Client: The target is the sulfur relay protein TusB from the Asgard group, possibly just one domain of it: MSHSRVVVDMMKYLIWLSSDCRDLTEIVGALKKGGHEVGILLVQDGTYLADKGCSESKKLKEFGTKLYASKHHVEERGIGNRLTTVVELVDVGKVVDVIMEEYDKVISL

The starting design is an 83-residue minibinder: DEDELEDLIERFVIFDKDDGSGFFPAIIFVSEFIEFIRTLSPKDRKLFFERILDRFAKDVDDEDDEEVKIIILFLILLYDFLQ

Modelled complex:
């Protein structure tokens, strides 16, 4: 007979990034160390974090998190062919689905 | 440091599904969220707000009618303000 399972309350955190080329290592690392699932949604100038010209973009691949970027903002900035890693491009409908259904908490940076 | 992480989360959370009624007003007023909405076409802005209202309405039960009504009204007023 199995013993009582220790329940870890995993939460799903989405990092909403709207500012330019920012180092997310500490917050991603802390959330994962806390047992949480992490996703990252890049909007507006935050989409530059995935651009190969951003000094912090190399770290995105290493996080192993689900990555989203606003399709409109990527196209507006002309960086669609410059993304350094696999990022799901999302329209506004998918943005709502992500922030309200797919994640438990959203953190704006 | 767990205490620092907890403080950080509380200070920067803009949406919390488990506290939706208390959180929607906060998420709507966060300047980053408002600026995102301002980048949308009128059509996409309407779609964005309609999707938010629809998703929120799915969590309704008998005890939430007054809170849901207040939040829906607030979202409608915010939508009108941003036009």
């Amino acid at each position: 007979m199995s013993h009582s399972r220790v329940v870890v309350d995993m939460m799903k955190y989405l990092i909403w990034l709207s500012s330019d080329c920012r180092d997310l290592t500490e917050i991603v690392g802390a959330l994962k160390k806390g047992g949480h699932e992490v996703g990252i949604l890049l909007v507006q100038d935050g989409t530059y974090l995935a651009d190969k010209g951003c000094s912090e973009s190399k770290k995105l691949k290493e996080f192993g998190t689900k990555l989203y970027a606003s399709k409109h903002h990527v196209e507006e900035r002309g960086i669609g062919n410059r993304l350094t890693t696999v990022v799901e491009l999302v329209d506004v409908g998918k943005v709502v689905d992500v922030i309200m259904e797919e994640y438990d908490k959203v953190i704006s940076l | 440091d767990e205490d620092e992480l907890e403080d950080l989360i509380e200070r920067f959370v803009i949406f919390d599904k488990d506290d939706g009624s208390g959180f929607f007003p906060a998420i709507i007023f966060v300047s980053e969220f408002i600026e995102f909405i301002r980048t949308l076409s009128p059509k996409d802005r309407k779609l964005f707000f309609e999707r938010i209202l629809d998703r929120f309405a799915k969590d309704v039960d008998d005890e939430d009618d007054e809170e849901v009504k207040i939040i829906i009204l607030f979202l409608i007023l915010l939508y009108d303000f941003l036009q």

Where does it sit?

Consultant: Its first strand pairs with the target strand around Val106. Its first helix lies against target Ile27 and Ala30, its second against Trp16 and His73, and its third along Val92, Val96 and Met100. The structures and binding effects are believable, but all are computed rather than measured.

Client: What does the binder mutation Phe15Lys do?

Consultant: Predicted affinity is essentially unchanged. In the first strand, Phe15 packs against target Ile99, Met100 and Val106. Lysine keeps the Val106 contacts and hydrogen-bonds to the backbone of target Ile99, Met100 and Tyr103, perhaps offsetting the lost packing. The starting design remains the incumbent, our best so far.

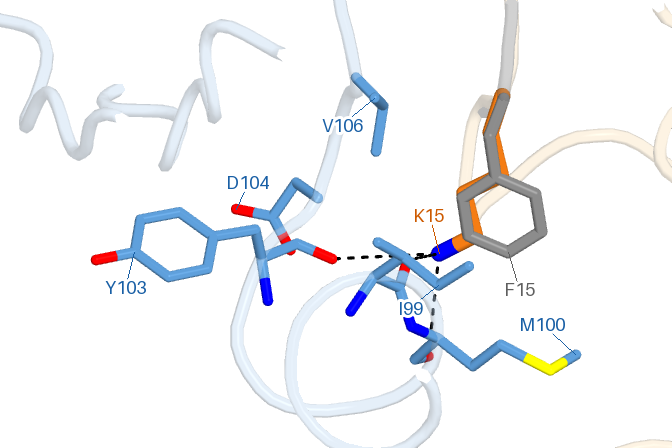
Phe15Lys near target Ile99, Met100, Tyr103 and Val106, with the old side chain gray, the new one orange and target residues blue. Each close-up shows one of several predicted models, with close polar atoms joined by dashes; the discussion ignores those that don't recur across predictions.

Client: And Leu78Ala, in the fourth helix?

Consultant: It outperforms the incumbent in silico and replaces it. Neither side chain makes steady contact with the target. Elsewhere, binder Val13 gains packing on target Lys105, while binder Ile14 and Leu47 lose some. These shifts don't explain the gain.

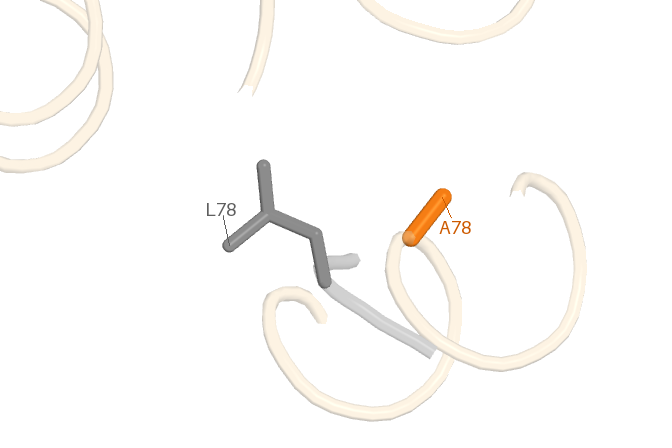
Leu78Ala, with the old binder overlaid on the new pose and no target residue nearby.

Client: With Ala78 carried forward, what about Asp16Pro + Lys58Phe?

Consultant: Predicted affinity falls sharply, and no reliable pose emerges. Asp16 rests against target Lys105, while Lys58, in the third helix, has no lasting target contact. Proline may distort the pairing strand, but this trial cannot separate the mutations.

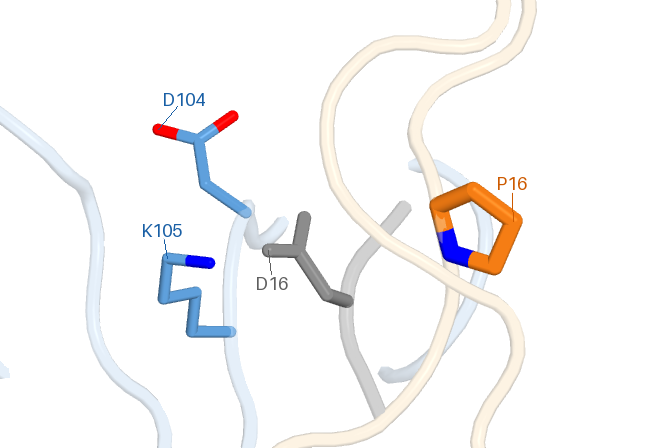
Asp16Pro beside target Asp104 and Lys105.

Client: How does Asp44Trp fare?

Consultant: It underperforms badly in silico, with an uncertain placement. Asp44, early in the third helix, touches target Val92. Despite that hydrophobic neighbor, tryptophan may be too bulky here.

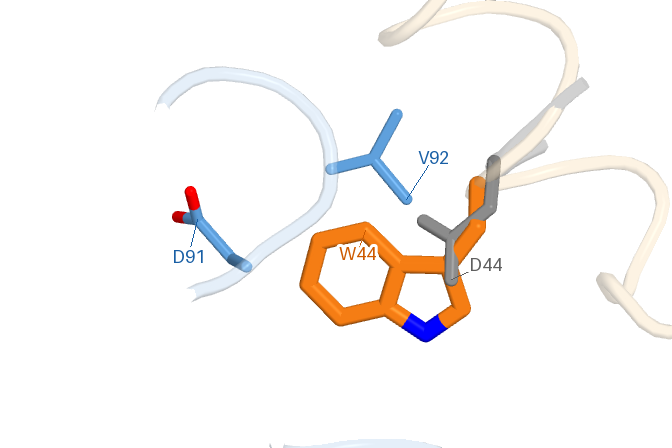
Asp44Trp beside target Asp91 and Val92.

Client: What about Glu10Tyr, in the first helix?

Consultant: Predicted affinity falls steeply. Glu10 forms a salt bridge with target Lys105, whereas tyrosine finds no steady partner. Binder Lys17 also loses its salt bridge to target Asp104. Charge pairing along this strand appears to matter.

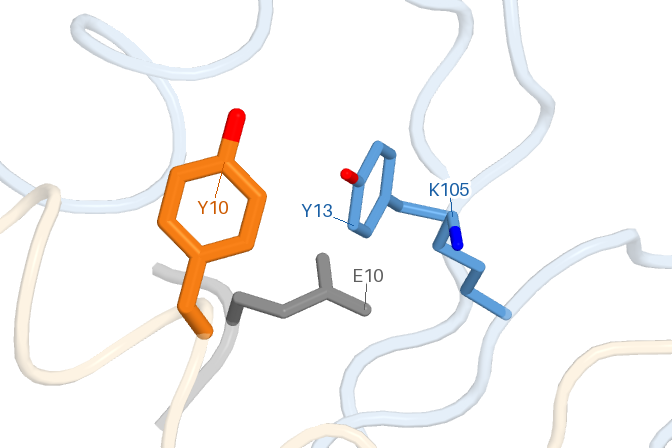
Glu10Tyr near target Tyr13 and Lys105.

Client: And Thr39Ala?

Consultant: It underperforms by a wide margin in silico. Thr39, ending the second helix, packs on target Gln44 and hydrogen-bonds to target His72 and His73. The alanine variant has no dependable pose, possibly because it lacks a polar side chain for His73.

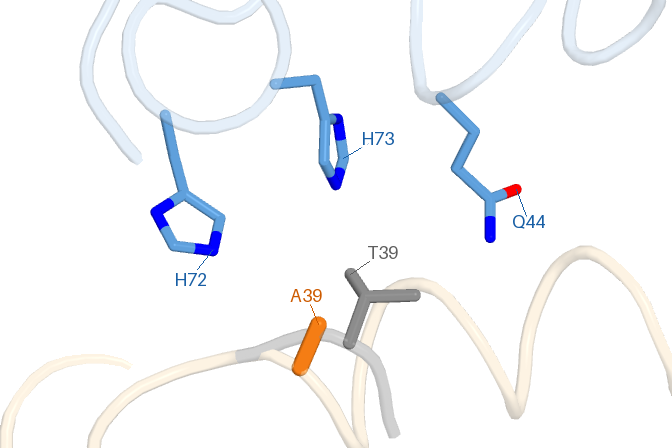
Thr39Ala near target Gln44, His72 and His73.

Client: What happens with Ile9Leu + Phe36Leu?

Consultant: Predicted affinity falls heavily, and the binder cannot be placed with confidence. In the first helix, Ile9 contacts target Tyr13 and Leu31. In the second, Phe36 nestles among target Trp16, Val43, His73 and Val95. Both mutations stay hydrophobic, so shape probably matters at one position or both.

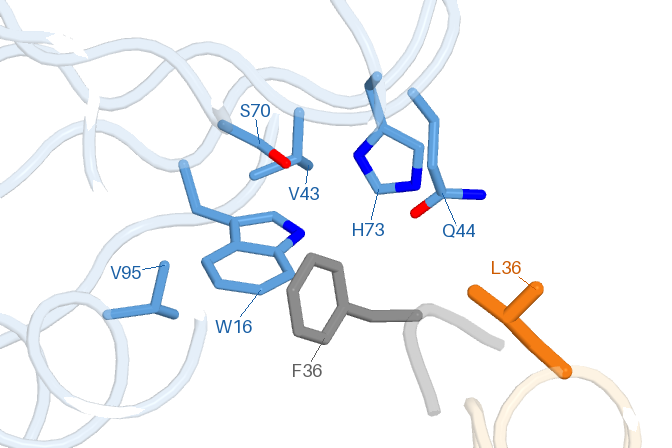
Phe36Leu overlaid on the earlier pose, near target Trp16, Val43, His73 and Val95.

Client: How about Ile14Tyr?

Consultant: In silico it underperforms severely, yielding no trustworthy complex. Ile14, in the first strand, hydrogen-bonds backbone to backbone with target Val106 and packs on target Val106 and Ser108. A large ring may not fit there.

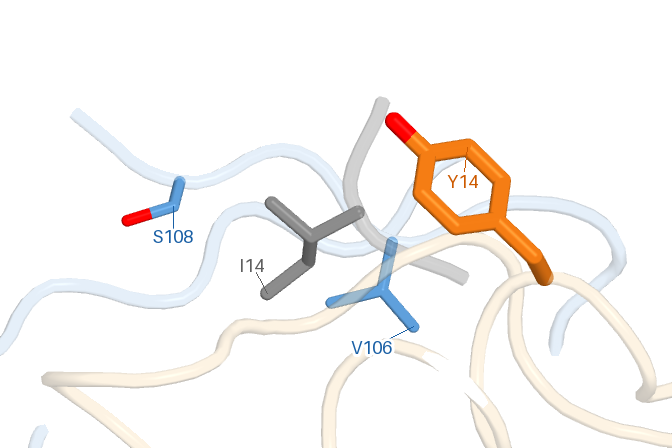
Ile14Tyr overlaid on the earlier pose, beside target Val106 and Ser108.

Client: And Thr39Gln?

Consultant: Predicted affinity falls, though less than with alanine. Glutamine keeps the packing on target Gln44 and the hydrogen bond to His73, but the backbone bond to target His72 disappears. Polarity seems helpful, with compact threonine the better fit.

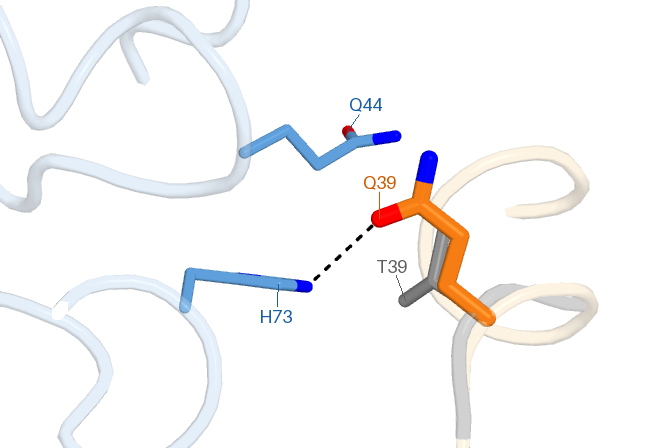
Thr39Gln beside target Gln44 and His73.

Client: What does Ile14Met do?

Consultant: It greatly underperforms in silico, and its pose is unresolved. Methionine is hydrophobic but lacks isoleucine's branch next to the backbone. Such branching favors strands and may support the pairing with target Val106.

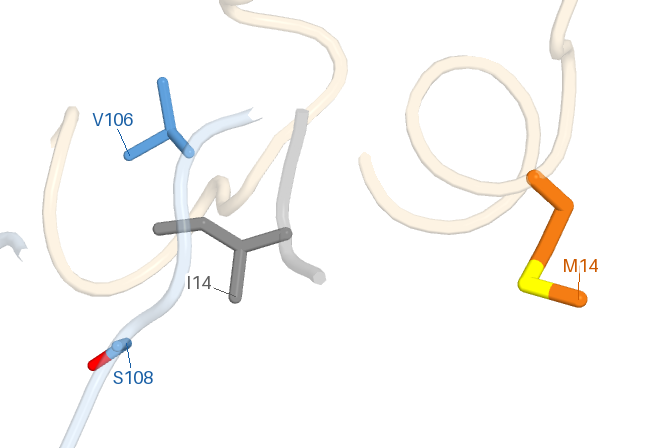
Ile14Met overlaid on the earlier pose, beside target Val106 and Ser108.

Client: And Ile14Trp + Asp16Ala?

Consultant: Predicted affinity falls far, with no convincing pose. Tryptophan adds bulk by target Val106 and Ser108, and alanine removes the acid beside target Lys105. The other Ile14 variants make tryptophan a suspect, but either mutation could contribute.

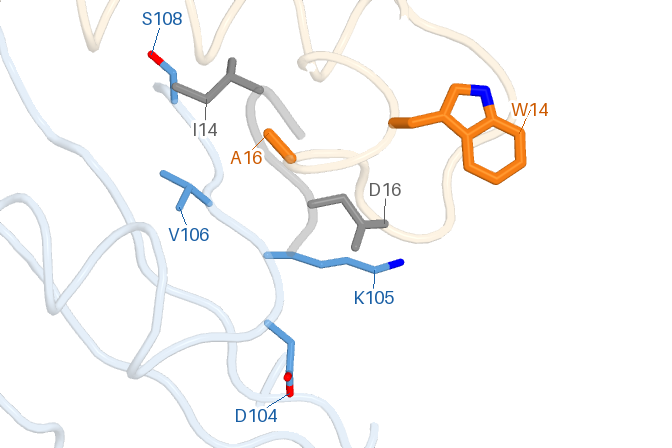
Ile14Trp + Asp16Ala overlaid on the earlier pose, near target Asp104, Lys105, Val106 and Ser108.

Client: How does Phe33Arg do, in the second helix?

Consultant: It underperforms substantially in silico. Phe33 packs on target Trp16 and Ile99. Arginine retains Trp16, loses Ile99 and hydrogen-bonds to target Ser108, which binder Glu32 no longer contacts. Placing a charge in this hydrophobic patch is probably costly.

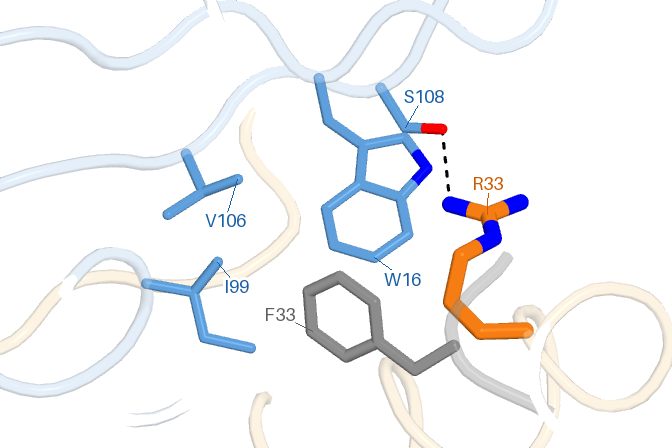
Phe33Arg among target Trp16, Ile99, Val106 and Ser108.

Client: What about Phe12Val + Phe48Met?

Consultant: Predicted affinity falls. Phe12, ending the first helix, packs on target Ile107 and makes a backbone hydrogen bond with Ser108; valine does neither. Binder Ile14 also loses its backbone bond to target Val106. In the third helix, Met48 keeps phenylalanine's contacts with target Val92 and Val96 and adds Val95. That points toward Phe12Val without isolating it.

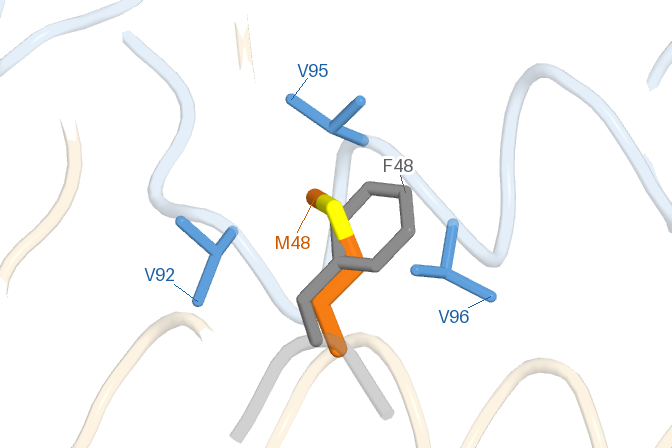
Phe48Met against target Val92, Val95 and Val96.

Client: And Ile14Val + Glu32Lys?

Consultant: The pair underperforms in silico. Valine, branched like isoleucine, preserves the contacts with target Val106 and Ser108. In the second helix, Glu32 touches target Trp16 and hydrogen-bonds to Ser108, while lysine loses both. That may be the cost, though neither mutation is tested alone.

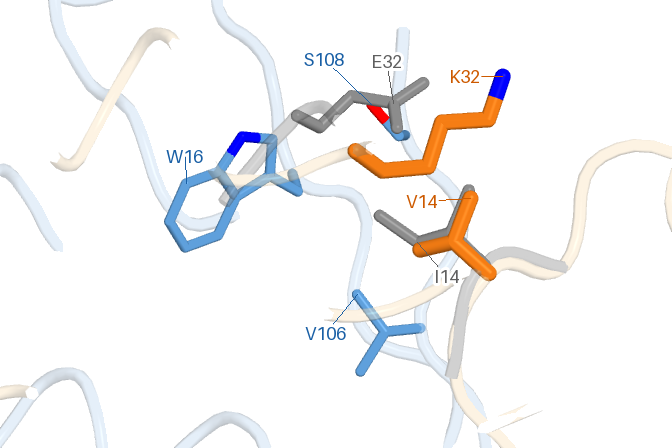
Ile14Val + Glu32Lys near target Trp16, Val106 and Ser108.

Client: How does Asp16Ser + Lys17His compare?

Consultant: Predicted affinity falls. Serine hydrogen-bonds to target Lys105, where aspartate packed. In the adjoining loop, histidine keeps lysine's backbone bond and packing with target Asp104, but loses that salt bridge and a bond to the backbone of target Glu101. Binder Glu10 loses its salt bridge too, so weaker charge pairing is a plausible cause.

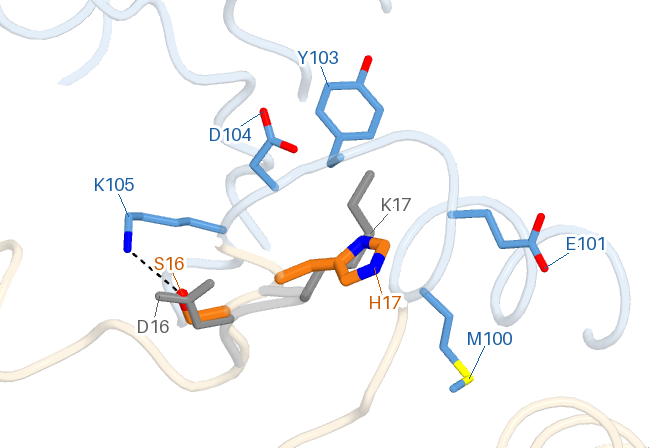
Asp16Ser + Lys17His near target Glu101, Asp104 and Lys105.

Client: And Phe36Ser?

Consultant: It underperforms drastically in silico, with no well-defined pose. Small, polar serine presumably leaves a gap where the ring meets target Trp16, Val43, His73 and Val95.

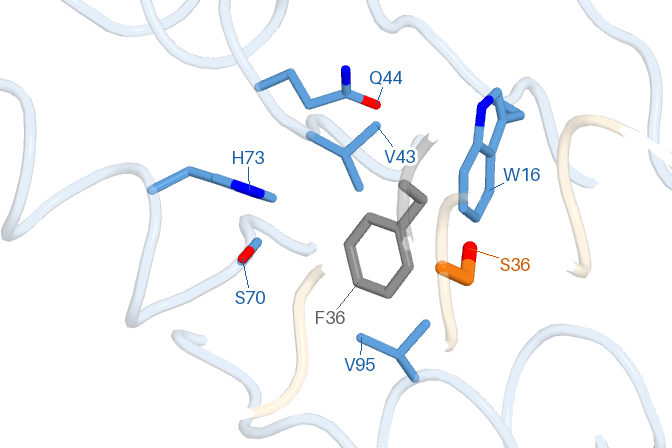
Phe36Ser overlaid on the earlier pose, near target Trp16, Val43, His73 and Val95.

Client: What about Phe36Met?

Consultant: Predicted affinity again falls sharply, and the placement is unreliable. Methionine is sizable and hydrophobic, yet flexible. Taken with serine and the paired leucine mutation, this suggests that the pocket by target Trp16 prefers a flat aromatic ring.

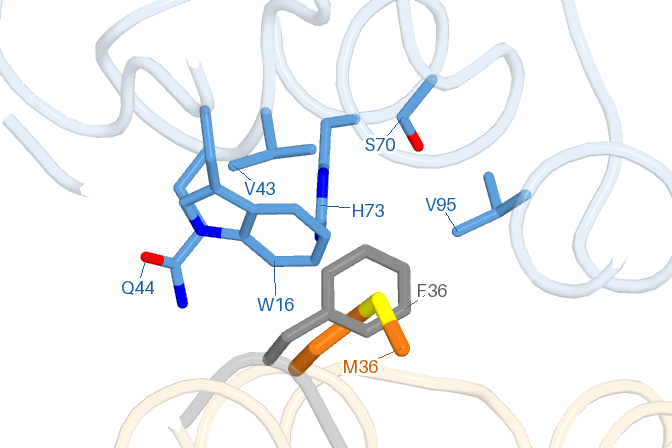
Phe36Met among target Trp16, Val43, His73 and Val95.

Client: And Phe12Tyr + Arg55Lys?

Consultant: This pair strongly outperforms the incumbent in silico and takes its place. Tyr12 keeps the backbone bond to target Ser108 but loses the packing on Ile107. In the third helix, Lys55 retains arginine's contacts with target Met100 and Glu101, adding packing on Val96 and a salt bridge to Asp97. Binder Glu6 and Glu10 gain hydrogen bonds to target His36 and Tyr13, respectively, while binder Glu32 lets go of target Ser108. Lysine's reach to both acids may help, but neither mutation can be credited alone.

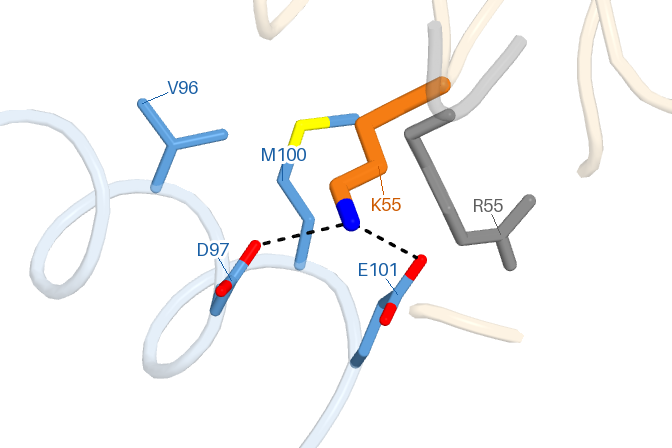
Arg55Lys against target Val96, Asp97, Met100 and Glu101.

Client: Which design is best overall?

Consultant: The one carrying Phe12Tyr + Arg55Lys + Leu78Ala. Its interface is confidently modelled, and its predicted affinity is far above the starting design's.

Its sequence is: DEDELEDLIERYVIFDKDDGSGFFPAIIFVSEFIEFIRTLSPKDRKLFFERILDKFAKDVDDEDDEEVKIIILFLILAYDFLQ

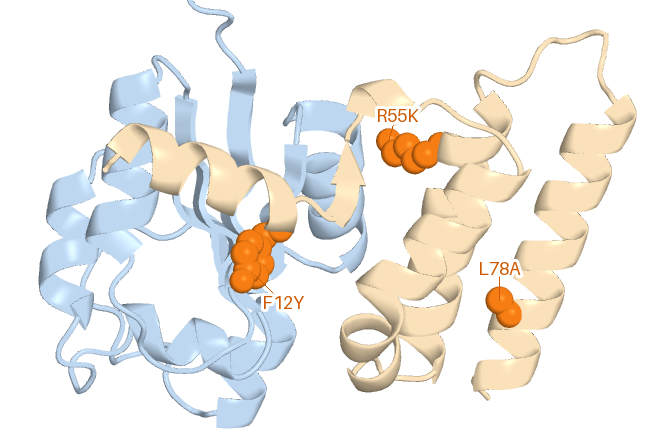
The final complex, with the target pale blue, the binder pale orange and the side chains of Phe12Tyr, Arg55Lys and Leu78Ala as orange spheres.

Client: So what does this target want from a binder?

Consultant: The predictions favor a strand paired with target Val106, with a compact, branched side chain at binder position 14; position 15 accepts phenylalanine or lysine. They favor aromatic rings at binder positions 33 and 36 against target Trp16, probably another at 12, and threonine at 39 for target His73. Binder Phe48, Ile52 and Phe56 cover the hydrophobic stretch of target Val92, Val96 and Met100.

Around that core, they favor complementary charges: binder Glu10 for target Lys105, binder Lys17 for target Asp104, and binder Lys55 for target Asp97 and Glu101. On the binder, they argue against long or bulky side chains at 14, tryptophan at 44, arginine at 33, giving up the ring at 36, and removing the polar group at 39 or the acid at 10.